The target was acylphosphatase from the Terrabacteria group.

Target sequence: MRYKVRFEGIVQGVGFRYEVYQIATQLKLTGWVRNEMDGSVLCEVQGTNKKIEYLINHLYQVPRFQIDSVIKEEIPIKNESSFRMAN

Starting nanobody, numbered sequentially along the chain: QVQLVESGGGLVQTGGSLRLSCAASGRTDDIIIMGWFRQAPGKEREFVSSIILINGRTFYANSVKGRFTISRDNAKNTVYLQMNSLKAEDTAVYYCAARTPYGPSPRDESGYDYWGQGTQVTVSS

Predicted starting complex, target first:
Amino acid sequence: MRYKVRFEGIVQGVGFRYEVYQIATQLKLTGWVRNEMDGSVLCEVQGTNKKIEYLINHLYQVPRFQIDSVIKEEIPIKNESSFRMAN
Amino acid sequence: QVQLVESGGGLVQTGGSLRLSCAASGRTDDIIIMGWFRQAPGKEREFVSSIILINGRTFYANSVKGRFTISRDNAKNTVYLQMNSLKAEDTAVYYCAARTPYGPSPRDESGYDYWGQGTQVTVSS
């Protein structure tokens, strides 16, 4: 499965993208994460639903992140080999 | 399937207190946000309070801040709403609701997938 995920809240300037990158890489998920001009963080993530749920739940547990909404939309699978931070 | 069972409603005088409980059962692994909504006769259902179970972060409607406290017991899959300094305006059916991590703000009714049957709270003068 591949999802476009938008995170809203206190999610920029707090190490959020780097944490997404580290955990997604450890789980062998593919996709990317970037900051948006409106203060949100946008992510595309591909892998098993179990691994993606692990990533999301982990981000809720990081105290410096204050996640106010997580909007998920299923999108077509893409052929990628890694997870990257996109600026 | 998730089942939510509310308890603790009843009749109380103005200025009194009640504690509501909501026990979740079934496939609860994906439930990370629980909350309380209420509906008075002739009015639309409104947000009262919610809690993110995994980290304990809480949300309150302005009308109940300082009077109501939401809490959790993750070992029992249960949330509580301690209601103090009750007013006639608090009279309503109180619904427990639960949801996955995905969706809009924990204040937003549209993000909740599972609902209890409701428990009546009546505040009399």

Nothing was measured in the lab: all structures and effects on binding are a model's predictions.

## Design 1

The nanobody received I32->K/P101->Y/G103->P. In CDR1, I32 had rested against target Y60. In CDR3, P101 had packed on the target's helical I56 and Y60, hydrogen-bonding to Y60 through its backbone, while G103 had paired backbone to backbone with V70 in a target strand.

This design was predicted to bind worse than the start, and it could not be placed reliably on the target. Proline has no backbone NH and may have spoiled the strand pairing, though any of the substitutions could have contributed.

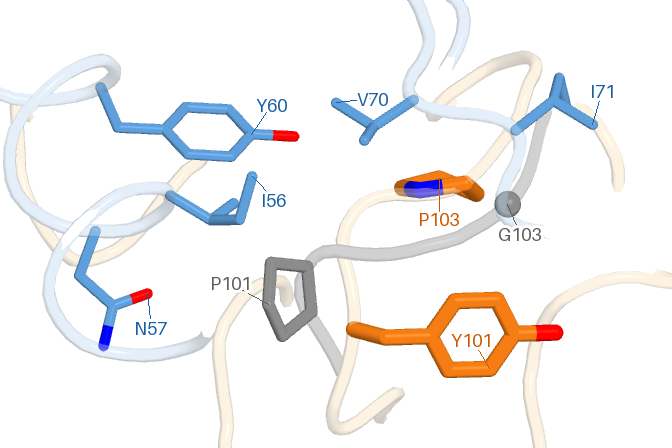
P101->Y/G103->P overlaid on the earlier pose near target I56, Y60 and V70, with old side chains gray, new ones orange and target residues blue. The close-ups each come from a single predicted structure, whose polar contacts are dashed; the description keeps to bonds found in a majority of the models.

## Design 2

P101->L/D113->K replaced the proline lying on target I56 and Y60, along with a CDR3 aspartate that had no stable partner on the target.

The pair was expected to reduce affinity, so the start remained the running best. No dependable binding geometry emerged, and the effects of loosening the loop and reversing a charge could not be separated.

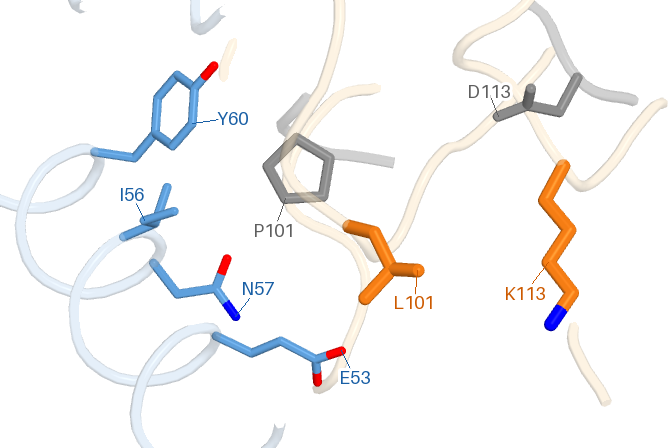
P101->L/D113->K, shown with target E53, I56, N57 and Y60.

## Design 3

P101->L was made alone, again at the contact with target I56 and Y60.

Binding was predicted to be worse than for the start, with an uncertain pose. Leucine was therefore unfavorable by itself in this sequence, perhaps because the proline ring had helped hold CDR3 in shape.

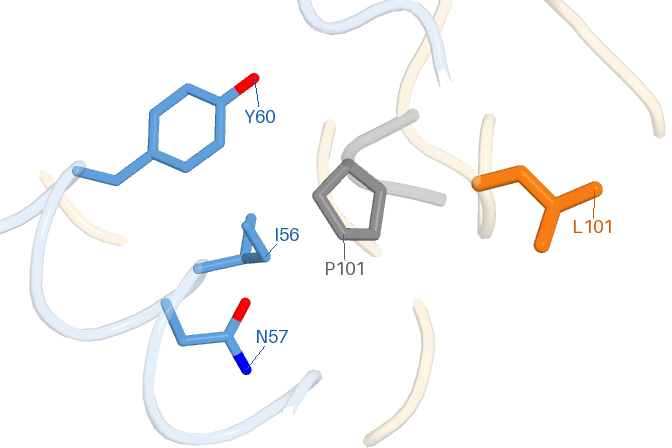
P101->L overlaid on the earlier pose beside target I56, N57 and Y60.

## Design 4

Y102->L changed the CDR3 tyrosine that bridged I56 on the target helix and V70 and K72 on the strand.

The substitution was expected to reduce affinity relative to the start, and the model settled on no clear pose. Leucine is hydrophobic but shorter and branched, and it probably could not cover the same surface as the flat ring.

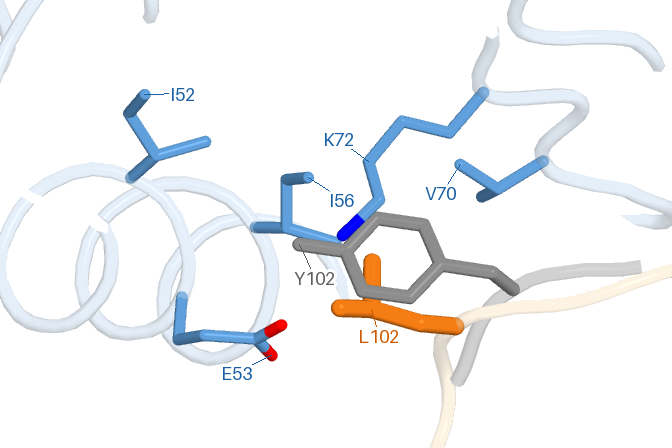
Y102->L among target I56, V70 and K72.

## Design 5

D30->G/I31->T altered CDR1. D30 had sat near target E53, a residue of the same charge, whereas I31 had made no lasting contact.

This design was predicted to bind better and became the running best. G30 only grazed E53, and T31 still had no steady partner. Relief of charge repulsion was the likeliest explanation, although neither substitution was tried alone.

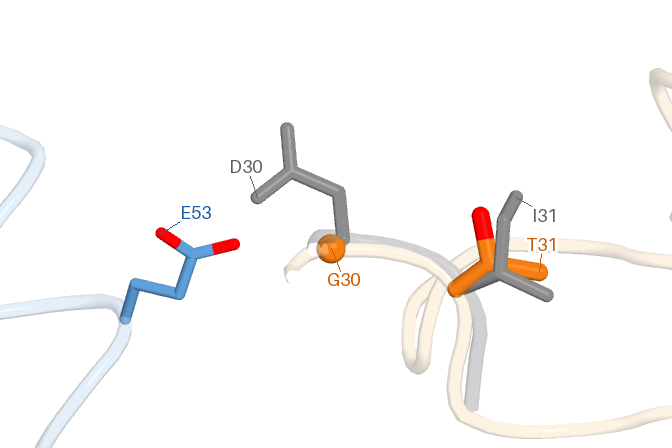
D30->G/I31->T near target E53.

## Design 6

P104->F put an aromatic ring at a CDR3 position that had only brushed D68, S69 and I71 on the target strand.

Far worse binding than the running best was predicted, and no trustworthy complex was obtained. The ring may have crowded the strand, or the loop may have needed proline to position neighboring G103.

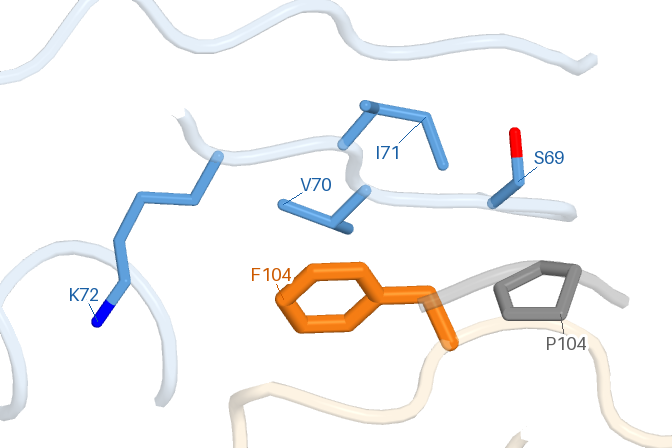
P104->F overlaid on the earlier pose along target S69, V70, I71 and K72.

## Design 7

I32->Y/P101->L/D113->K was added to the running best. I32 had touched target Y60, P101 had contacted I56 and Y60, and D113 had lacked a steady partner.

The combination was expected to enhance affinity, and all three substitutions were carried forward. L101 kept the packing and backbone hydrogen bond with Y60 but not the I56 contact, while Y32 and K113 made no stable target contacts. These contacts did not explain the gain. P101->L/D113->K had been unfavorable in the starting sequence, so its effect may have depended on the altered CDR1 at positions 30 to 32.

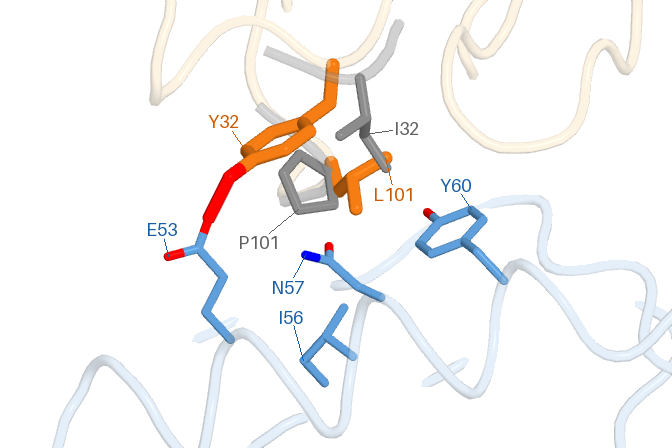
P101->L and I32->Y beside target E53, I56, N57 and Y60.

## Design 8

L101->R/Y102->V changed adjacent CDR3 residues, the leucine on target Y60 and the tyrosine spanning I56, V70 and K72.

The design was predicted to bind far worse than the running best, and its placement was unresolved. Losing the ring at 102 may have mattered, as in design 4, but so may bringing a charge to a largely nonpolar patch.

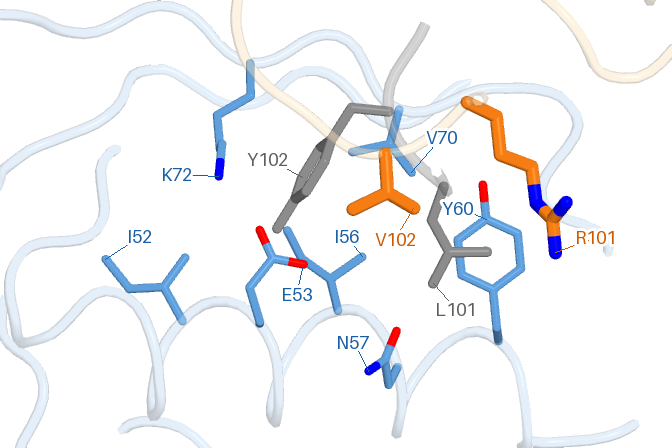
L101->R/Y102->V with target I56, Y60, V70 and K72.

## Design 9

R57->K/S105->N involved CDR2 and CDR3. R57 had packed on target Q66, hydrogen-bonded to the I67 backbone and formed a salt bridge with D68. S105 had lightly touched D68 and S69.

Together they were expected to reduce affinity sharply. K57 lost the arginine's contacts and lay against Q61. N105 hydrogen-bonded to the backbones of I67 and D68 and packed on D68, while binder L101 reached target I56. These additions apparently did not compensate, perhaps because lysine keeps the charge but lacks arginine's broad array of hydrogen-bond donors.

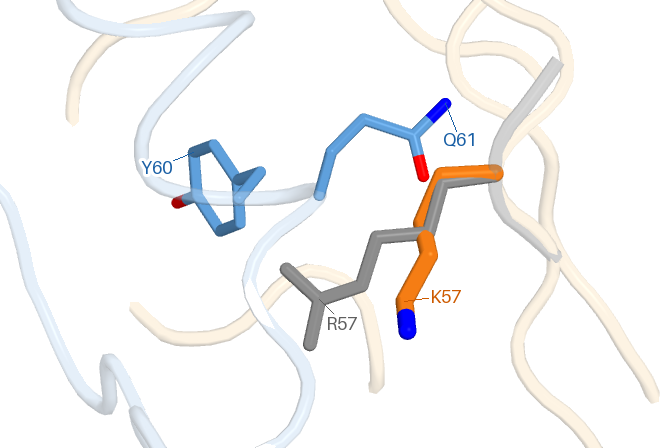
R57->K near target Y60 and Q61, with the old binder overlaid on the new pose.

## Design 10

I52->M/L101->F exchanged binder residues in CDR2 and CDR3 that both packed on target Y60.

Predicted binding was far worse than for the running best. Yet M52 still touched Y60, and F101 kept the backbone hydrogen bond while packing on I56, N57 and Y60. The contacts offered no clear cause, and a wider footprint did not mean a better design.

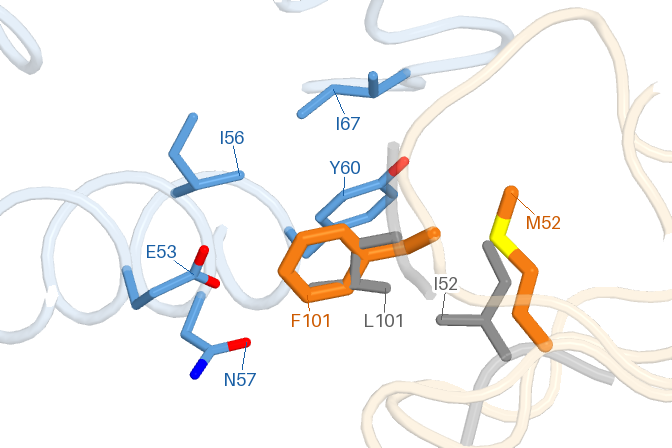
L101->F/I52->M around target I56, N57 and Y60.

## Design 11

N55->L replaced the CDR2 asparagine that hydrogen-bonded to the backbone of target Y60.

This was expected to reduce affinity greatly. The nanobody shifted, with L55 packing on N57 and Q61 and making a backbone hydrogen bond to Q61. Binder R57 gave up its bonds to I67 and D68 for the Y60 backbone. L101 lost its hydrogen bond to Y60 and gained packing on E53 and I56. The asparagine's amide had probably held the interface in register.

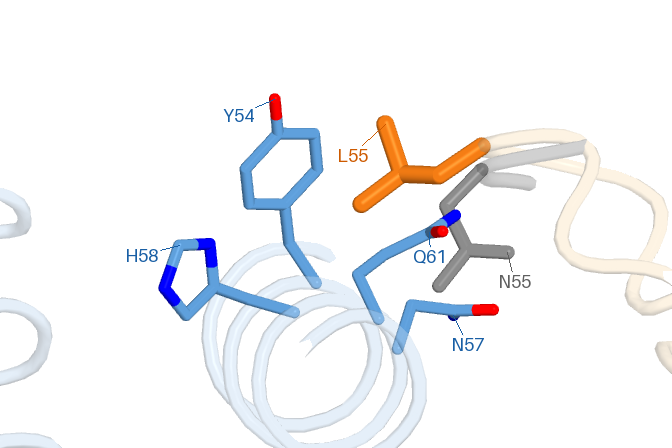
N55->L near target N57 and Q61, with the old binder overlaid on the new pose.

## Design 12

I52->L/I54->Y/L101->P changed two CDR2 isoleucines and restored the original CDR3 proline. All three outgoing binder residues had packed on target Y60, and L101 had also hydrogen-bonded to it.

The result was predicted to bind far worse than the running best and had no well-defined pose. Reshaping so much of the surface around Y60 may have spoiled the fit, but no single substitution could be blamed.

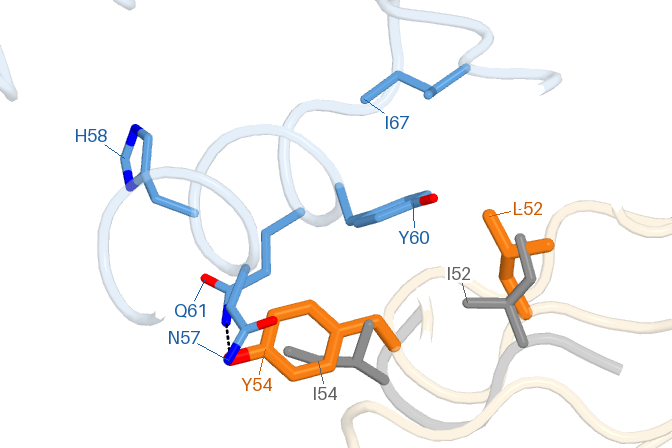
I54->Y and I52->L with target N57, Y60, Q61 and I67.

## Design 13

D108->V removed a negative charge from a CDR3 position with no persistent target contact.

The substitution was expected to enhance affinity, making this design the running best. V108 made no steady contact either, so any benefit was presumably indirect, perhaps through loop shape or overall charge.

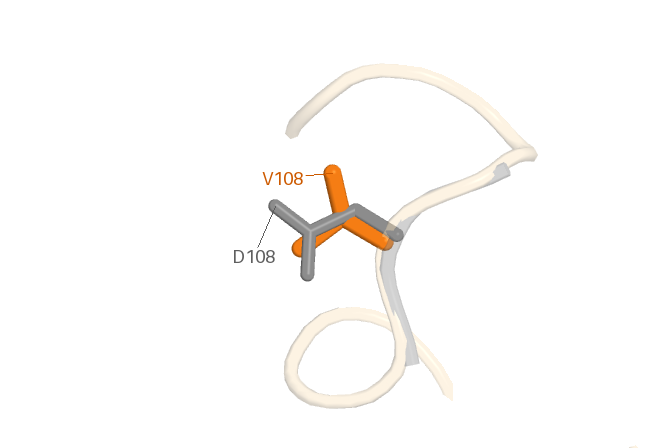
D108->V, with no target residue close enough to be drawn.

## Design 14

R57->F replaced the CDR2 arginine that engaged target Q66, I67 and D68.

Against the new running best, this design was predicted to bind far worse. F57 lay on Y60 and Q61 instead, and binder G103 lost a backbone hydrogen bond it had been making to S69. Like lysine earlier, phenylalanine did not hold the start of the strand, suggesting that arginine's charge and hydrogen-bonding geometry were needed together.

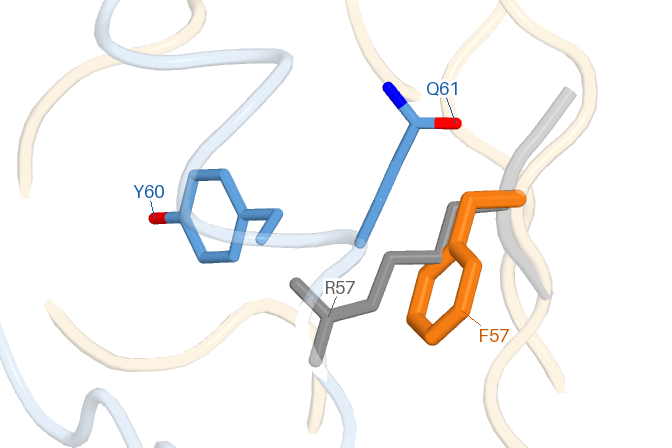
R57->F beside target Y60 and Q61, with the old binder overlaid on the new pose.

## Design 15

L101->M/G103->V changed the leucine on target Y60 and the glycine whose backbone bonded to S69 and V70.

A large reduction in affinity was expected, and the model found no convincing arrangement. A branched side chain at 103 could have obstructed the close approach to the strand, although methionine's share was unknown.

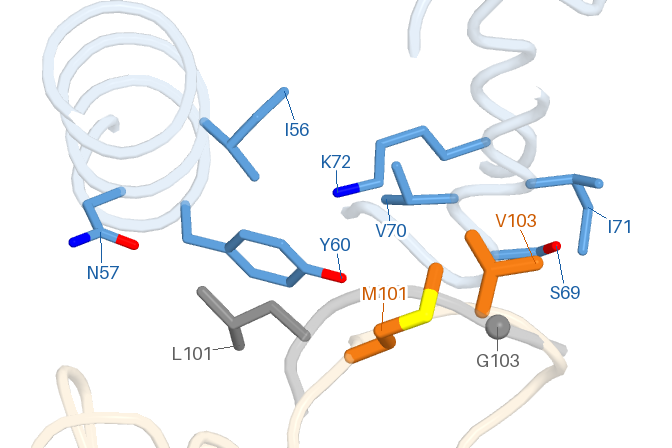
G103->V/L101->M overlaid on the earlier pose near target I56, Y60, S69 and V70.

## Design 16

N55->I placed isoleucine where the binder's asparagine had bonded to the target's Y60 backbone.

The design was predicted to bind far worse than the running best. I55 packed on N57, Y60 and Q61, and binder Y32 and L101 picked up contacts with E53. Binder R57 left Q66, I67 and D68 for the Y60 backbone. As with leucine, nonpolar packing seemed a poor trade for the amide's hydrogen bond.

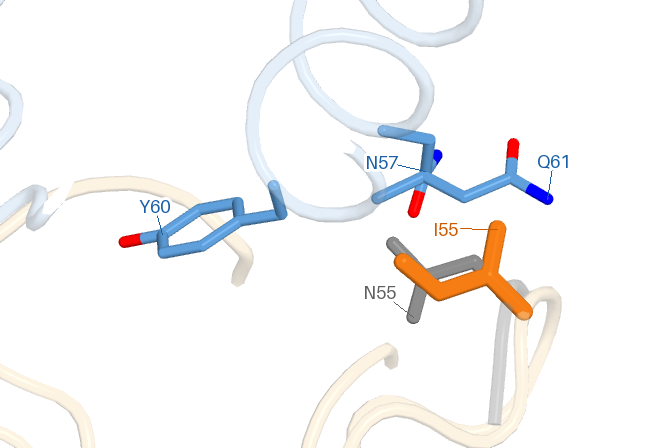
N55->I near target N57, Y60 and Q61, with the old binder overlaid on the new pose.

## Design 17

Y102->H put a smaller, more polar ring in place of the tyrosine on target I56, V70 and K72.

This was expected to reduce affinity substantially. H102 retained I56 and K72 and hydrogen-bonded to E53, but it no longer packed on V70, and binder G103 lost its bond to S69. Tyrosine's larger ring probably helped keep CDR3 seated on the strand.

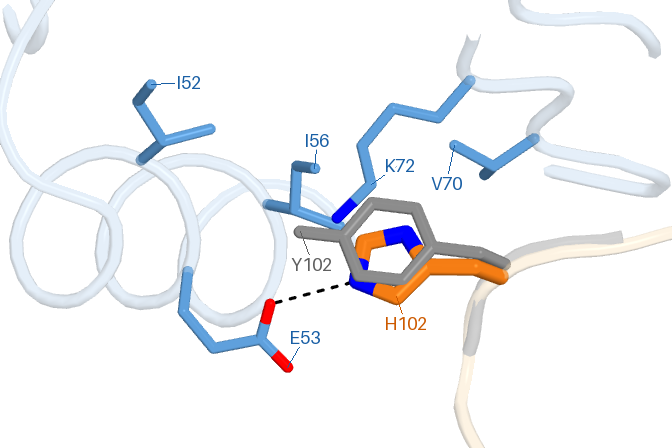
Y102->H among target E53, I56, V70 and K72.

## Design 18

G103->R added a long, charged side chain to the residue bonded through its backbone to target S69 and V70.

Binding was predicted to be far worse than for the running best, with no reliable pose. This lone substitution suggested, in line with the proline and valine designs, that position 103 had little room for a side chain or needed glycine's backbone freedom.

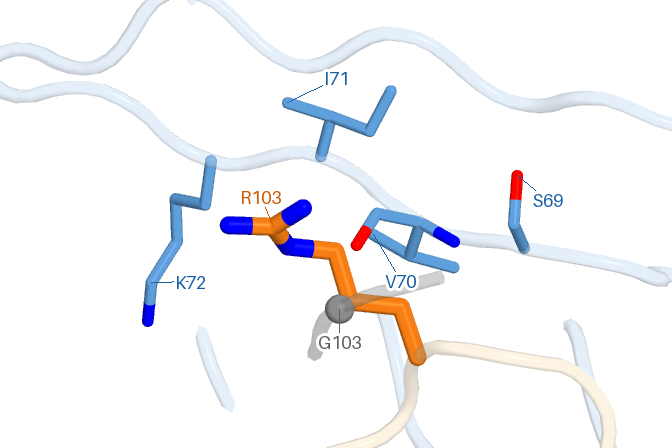
G103->R along target S69, V70, I71 and K72.

## What the predictions favor

The best overall was design 13, carrying D30->G/I31->T/I32->Y/P101->L/D108->V/D113->K. It was predicted to bind far better than the start, although confidence in its modelled interface was only moderate.

Final sequence: QVQLVESGGGLVQTGGSLRLSCAASGRTDGTYIMGWFRQAPGKEREFVSSIILINGRTFYANSVKGRFTISRDNAKNTVYLQMNSLKAEDTAVYYCAARTLYGPSPRVESGYKYWGQGTQVTVSS

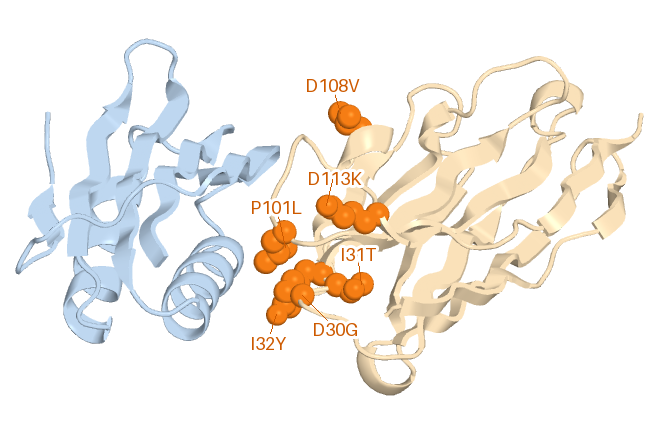
The final complex, with the target pale blue, the binder pale orange and side chains that differ from the start as orange spheres.

On the target helix, the predictions favored surrounding Y60 with aliphatic side chains at binder I52, I54 and L101, with the amide of N55 bonded to its backbone. Leucine at 101 was favored only alongside other substitutions. Binder Y102 supplied the large ring that bridged target I56, V70 and K72.

Along the target strand, they favored arginine at binder position 57 to engage Q66, I67 and D68, and glycine at 103 to bond with S69 and V70. Proline was preferred to phenylalanine at 104, and the backbone of S105 paired with target D68.

The changes to avoid were nonpolar residues at binder position 55, replacement of R57, smaller side chains at 102 and bulk at 103 or 104, even when they brought new contacts. Each predicted gain kept the central hydrogen bonds and included the removal of a peripheral aspartate, most understandably the one near target E53.